# A minibinder against a DUF3343 domain-containing protein from Slackia

The starting design is a 75-residue minibinder that lays its helices 1 and 3 against the strands and a helix of the target, a DUF3343 domain-containing protein from Slackia.

Target: MTEDNFDISPFGDVRFVVTFPNTTSAMAFAAACEQNGVAGRLVPIPQSMHAGCGQAWSAPLSARAALQAVLAKPEVNYNECTIFEF

Starting design: SEAEEIFRLAGLFIAGRASPEAFRLLLKDLKRYIKEDKNKEVIDELIDIVEEAGGEKIPPEVRRAIEEWKKKQAQ

On binder helix 1, Phe7 and Ala10 rest on target Ile83, while Ile14 reaches target Phe16, Arg64, Gln68 and Cys81. On binder helix 3, Glu45 and Glu52 form salt bridges with target Arg64. All structures and binding changes here come from a model's predictions for each variant, not from measurement.

## Helix 3 and its neighbors on helix 1

The first variant is A3E/E45D. Binder Ala3 grazes target Thr82 and Ile83, and Glu45 lies against target Phe16 and Leu61 as well as Arg64. With these mutations, the predicted association deteriorates sharply. No reliable pose emerges. Aspartate keeps the charge but may be too short to cover the hydrophobic patch, though Glu3 could also be responsible.

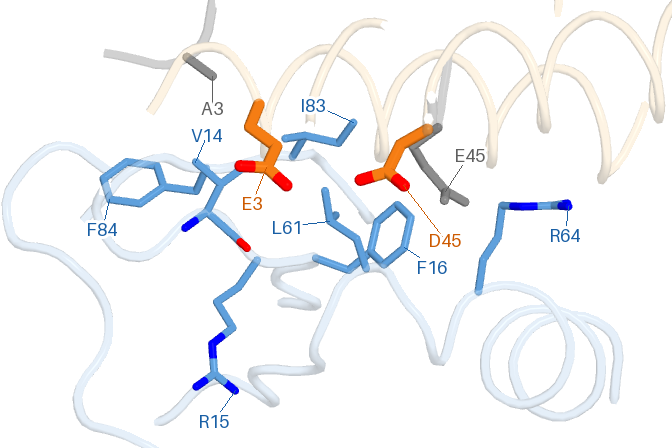
A3E/E45D laid onto the earlier pose near target Phe16, Arg64 and Ile83, with old side chains gray, new ones orange and target residues blue. Here and below, any dashes link polar atoms that lie close in one sampled model; the text counts only contacts that most of the models share.

In K40R/E52R, binder Lys40 only brushes target Phe11, while Glu52 pairs with target Arg64. The change seems to hurt predicted binding. Arg40 finds no stable partner, and Arg52 brings positive charge close to Arg64. Repulsion plausibly outweighs new bonds from binder Asp48 to Arg64 and from binder Ile14 to target Gln68.

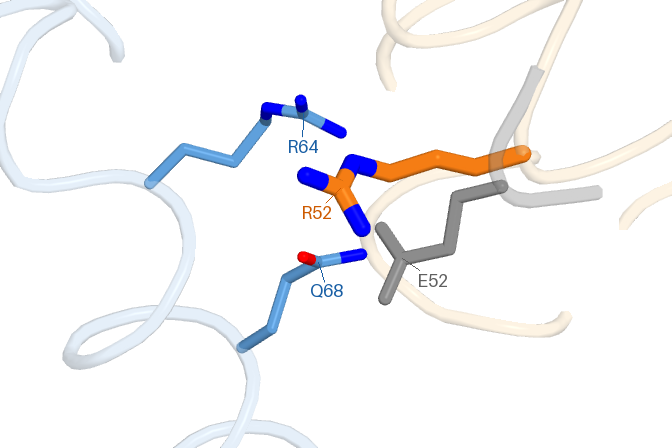
E52R beside target Arg64 and Gln68.

A15I/E41L replaces binder Ala15, which sits on target Tyr78, and Glu41, which sits on target Leu61. The model sees a large regression from the best design so far and cannot place the binder confidently. Hydrophobic partners do not guarantee room for branched side chains, so crowding is possible at either site.

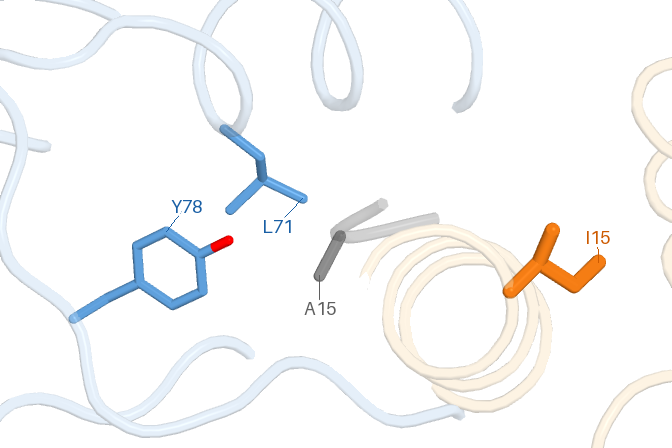
A15I laid onto the earlier pose, near target Leu71 and Tyr78.

G11H/E45D again shortens the glutamate over target Phe16, Leu61 and Arg64, and changes binder Gly11, which skims target Cys81 and Thr82. It is a large predicted loss for binding, with no dependable pose. Asp45 is common to two losses, but histidine may also be too bulky so near the target's strand.

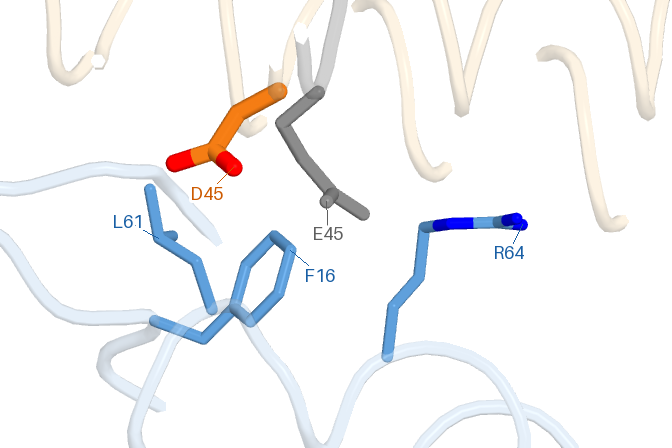
E45D laid onto the earlier pose, with target Phe16, Leu61 and Arg64.

E45W/D48Q alters the same glutamate along with binder Asp48, which lightly touches target Arg64. Introduced together, they give a severely compromised predicted affinity, and the placement is uncertain. Two negative charges disappear near the arginine, and tryptophan may overfill the site.

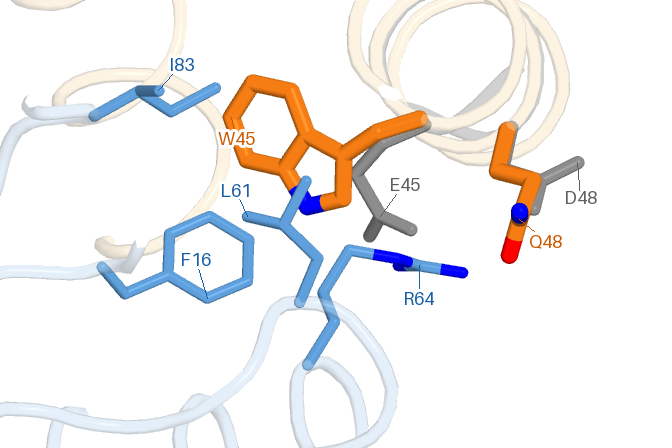
E45W/D48Q laid onto the earlier pose, near target Phe16, Leu61 and Arg64.

L46F/D48E enlarges two marginal binder contacts, Leu46 by target Ile83 and Asp48 by target Arg64. The binder is now expected to bind far less readily. Without a trustworthy pose, contacts cannot explain this, although an aromatic ring might disturb the binder's own packing.

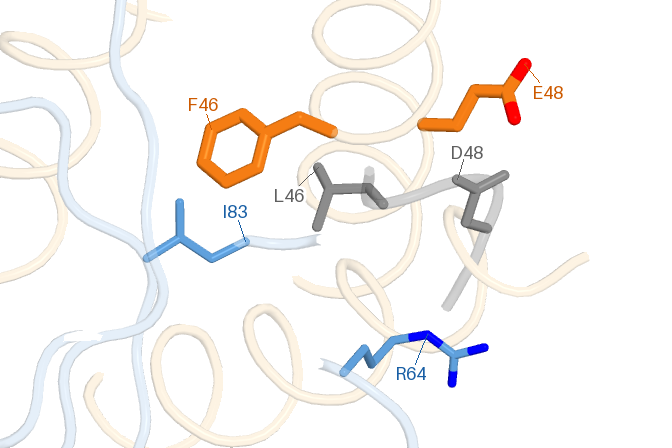
L46F/D48E with target Arg64 and Ile83.

## The hydrophobic faces of the helices

Next comes F7I/F13H. Binder Phe7 covers target Ile83 and makes a backbone hydrogen bond with target Thr82, while binder Phe13 just reaches target Gln68. The modelled association weakens greatly, leaving no convincing pose. Losing either phenylalanine might cost packing, against the target or within the binder.

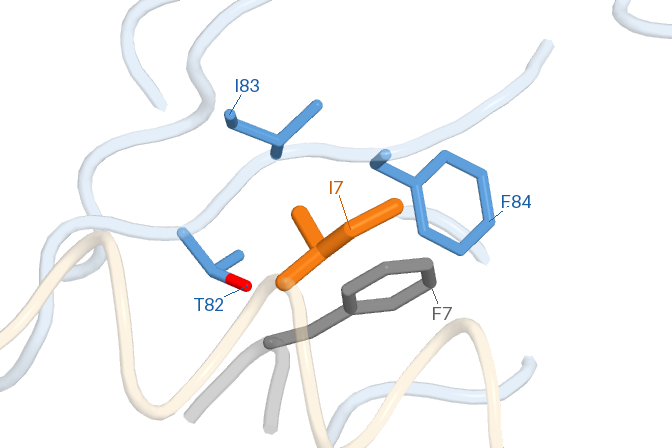
F7I beside target Thr82, Ile83 and Phe84.

I14Q/A15V changes binder Ile14, nestled among target Phe16, Arg64, Gln68 and Cys81, and Ala15, against target Tyr78. The pair seems to hurt predicted binding badly, and the model settles on no clear arrangement. A polar amide probably suits this enclosed site poorly, and a branched residue at 15 again accompanies a loss.

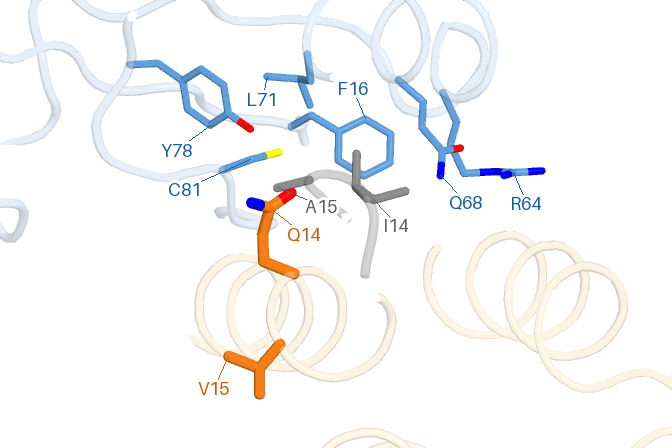
I14Q/A15V laid onto the earlier pose, among target Phe16, Arg64, Gln68 and Tyr78.

L46Q/D48T revisits the binder's light contacts with target Ile83 and Arg64. The prediction falls far behind the best design so far, without a credible pose. Leu46 may support the binder's core, and threonine both removes a charge and is less comfortable in a helix.

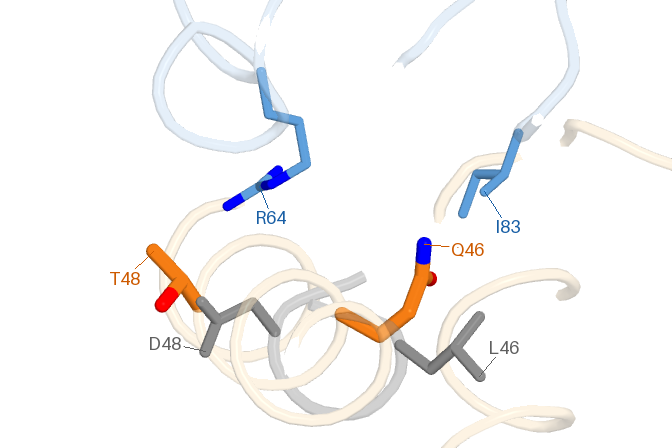
L46Q/D48T laid onto the earlier pose, near target Arg64 and Ile83.

## The ends of helix 3 and the target's strands

In V42I/E52D, binder Val42 rests on target Val14, and Glu52 pairs with target Arg64. This is a predicted gain for binding and becomes the best design so far. Ile42 keeps Val14 and also reaches target Glu85, while Asp52 preserves the salt bridge. Binder Arg8 and Asn39 gain polar contacts with target Glu80 and Glu85, respectively, though binder Glu45 stops packing on Arg64. The extra methyl group may fill spare room, but neither mutation is tested alone.

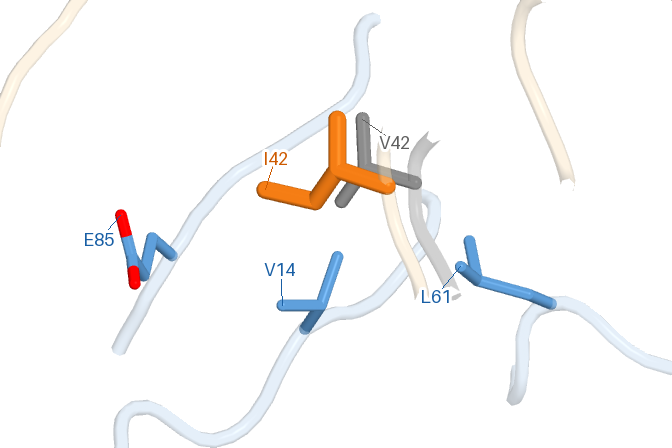
V42I with target Val14, Leu61 and Glu85.

On this new background, G11A/D52E adds a methyl group at binder Gly11, beside target Cys81 and Thr82, and lengthens the aspartate paired with target Arg64. Computed affinity drops steeply, and no reliable pose remains. Since the starting design accommodates Glu52, Ala11 is the likelier cause: the helix may lie too close to the strand for any side chain.

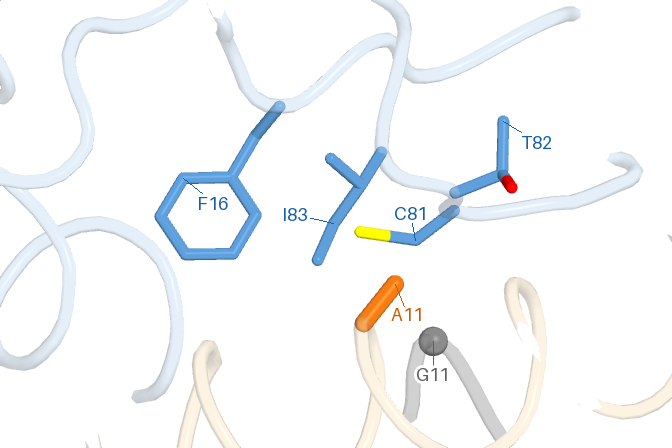
G11A near target Cys81, Thr82 and Ile83.

G11H/I49A changes that glycine and binder Ile49, which leans on target Arg64. The binder is predicted to bind much less readily, with its position unresolved. This fits a lack of room at 11, although losing isoleucine's contact with the arginine could also contribute.

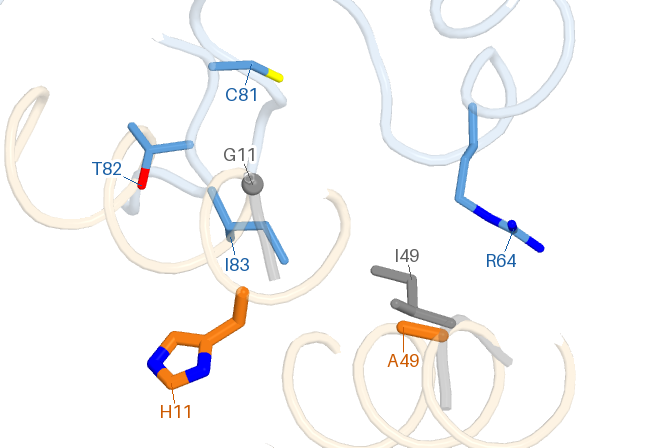
G11H/I49A laid onto the earlier pose, near target Arg64, Cys81 and Thr82.

## The central patch and its rim

E45V/D48E replaces binder Glu45, which covers target Phe16 and Leu61 and pairs with target Arg64, and Asp48, at that arginine's edge. The predicted association improves, making this the best design so far. Val45 packs against all three target residues, while Glu48 lies along Arg64 and takes over the salt bridge. Binder Phe7 gains a backbone hydrogen bond with target Ile83, Ala10 touches Ile83 again, and Ile14 reaches target Leu67, though the new Arg8 and Asn39 bonds disappear.

The two mutations appear to divide the work, with valine covering the hydrophobic patch and glutamate supplying the charge. Glu48's presence here also points toward Phe46 as the earlier problem in L46F/D48E.

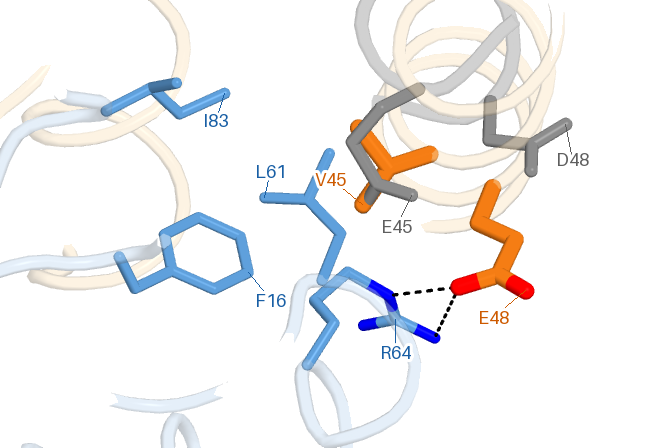
E45V/D48E with target Phe16, Leu61 and Arg64.

F7W/V45I enlarges binder Phe7, which is bonded to target Thr82 and Ile83, and Val45, on the patch by target Phe16. The change seems to hurt modelled binding greatly. Ile45 keeps valine's partners and Trp7 still touches Ile83, but position 7's backbone hydrogen bonds vanish. Binder Ala10 loses Ile83, and Ile14 loses target Leu67 and Leu71. Extra bulk at either position may lift helix 1 away.

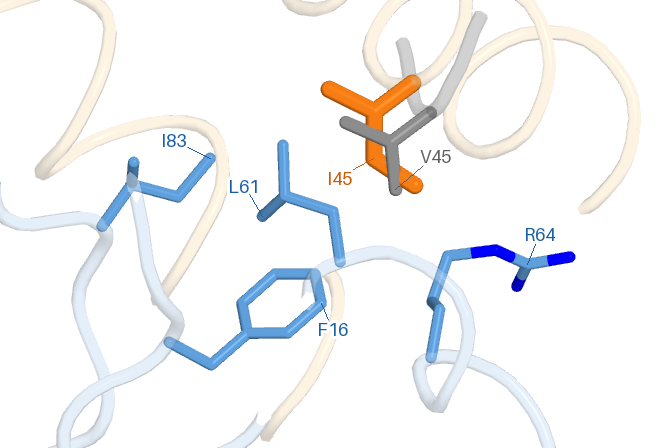
V45I with target Phe16, Leu61, Arg64 and Ile83.

I14F/I49E replaces binder Ile14, surrounded by target Phe16, Arg64, Leu67, Gln68, Leu71 and Cys81, and Ile49, against Arg64. The prediction is a large step back from the best design so far, with no convincing pose. Phenylalanine may not fit the pocket, and Glu49 may sacrifice useful packing despite its complementary charge.

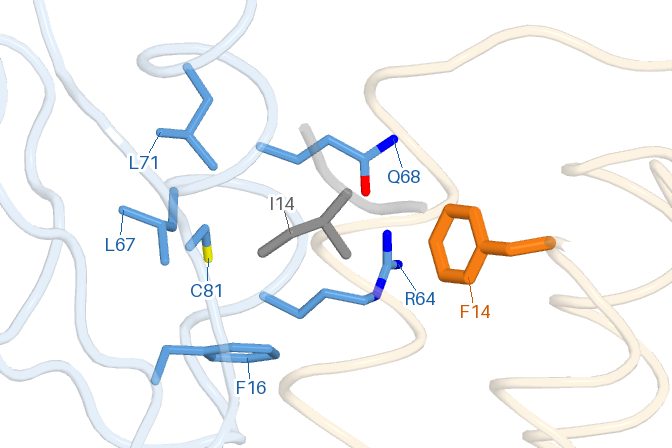
I14F laid onto the earlier pose, among target Phe16, Leu67, Leu71 and Cys81.

A3R/K38R changes binder Ala3 and Lys38, neither of which now touches the target consistently. It is predicted to be about neutral for binding and is not carried forward. Arg3 forms a salt bridge with target Glu85, while Arg38 finds no lasting partner. An exposed ion pair probably adds little because water competes for both charges.

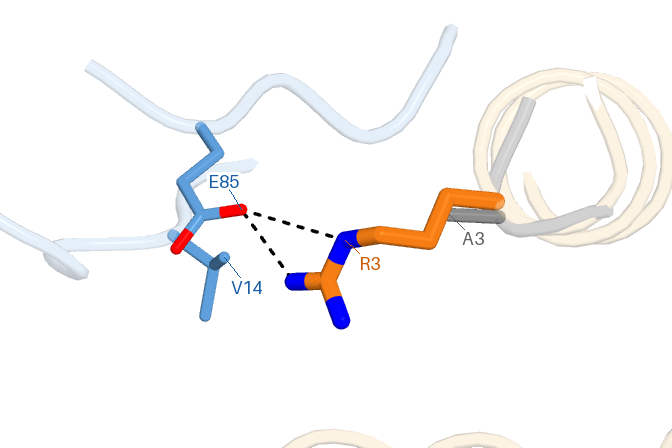
A3R near target Val14 and Glu85.

## What the target wants from a binder

The best design overall carries V42I, E45V, D48E and E52D. It is predicted to bind far better than the start, with a confidently modelled interface.

Final design: SEAEEIFRLAGLFIAGRASPEAFRLLLKDLKRYIKEDKNKEIIDVLIEIVEDAGGEKIPPEVRRAIEEWKKKQAQ

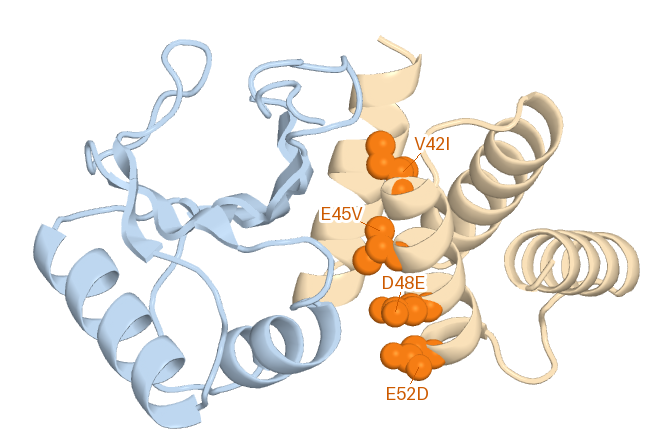
The whole final complex, with the target pale blue, the binder pale orange and side chains that differ from the start as orange spheres.

The predictions favor closely fitted hydrophobic side chains. On binder helix 1, Phe7 and Ala10 cover target Ile83, backbone hydrogen bonds secure position 7, and Ile14 fills the pocket between the target's helix and strands. Gly11 and Ala15 seem best kept small. Just beyond, binder Arg17 holds target Tyr78 and the backbone of Asn79.

On binder helix 3, they favor Ile42 against target Val14 and compact Val45 against target Phe16 and Leu61, with Glu41 also resting on Leu61. Target Arg64 appears to want both packing, from binder Val45 and Ile49, and a negative partner, here Glu48.

They disfavor positive charge near target Arg64, extra bulk at binder positions 7, 11, 14 and 15, a polar residue at 14 or 49, aspartate or large side chains at 45, and replacing Leu46. Because every variant pairs two mutations, these single-position preferences remain inferences.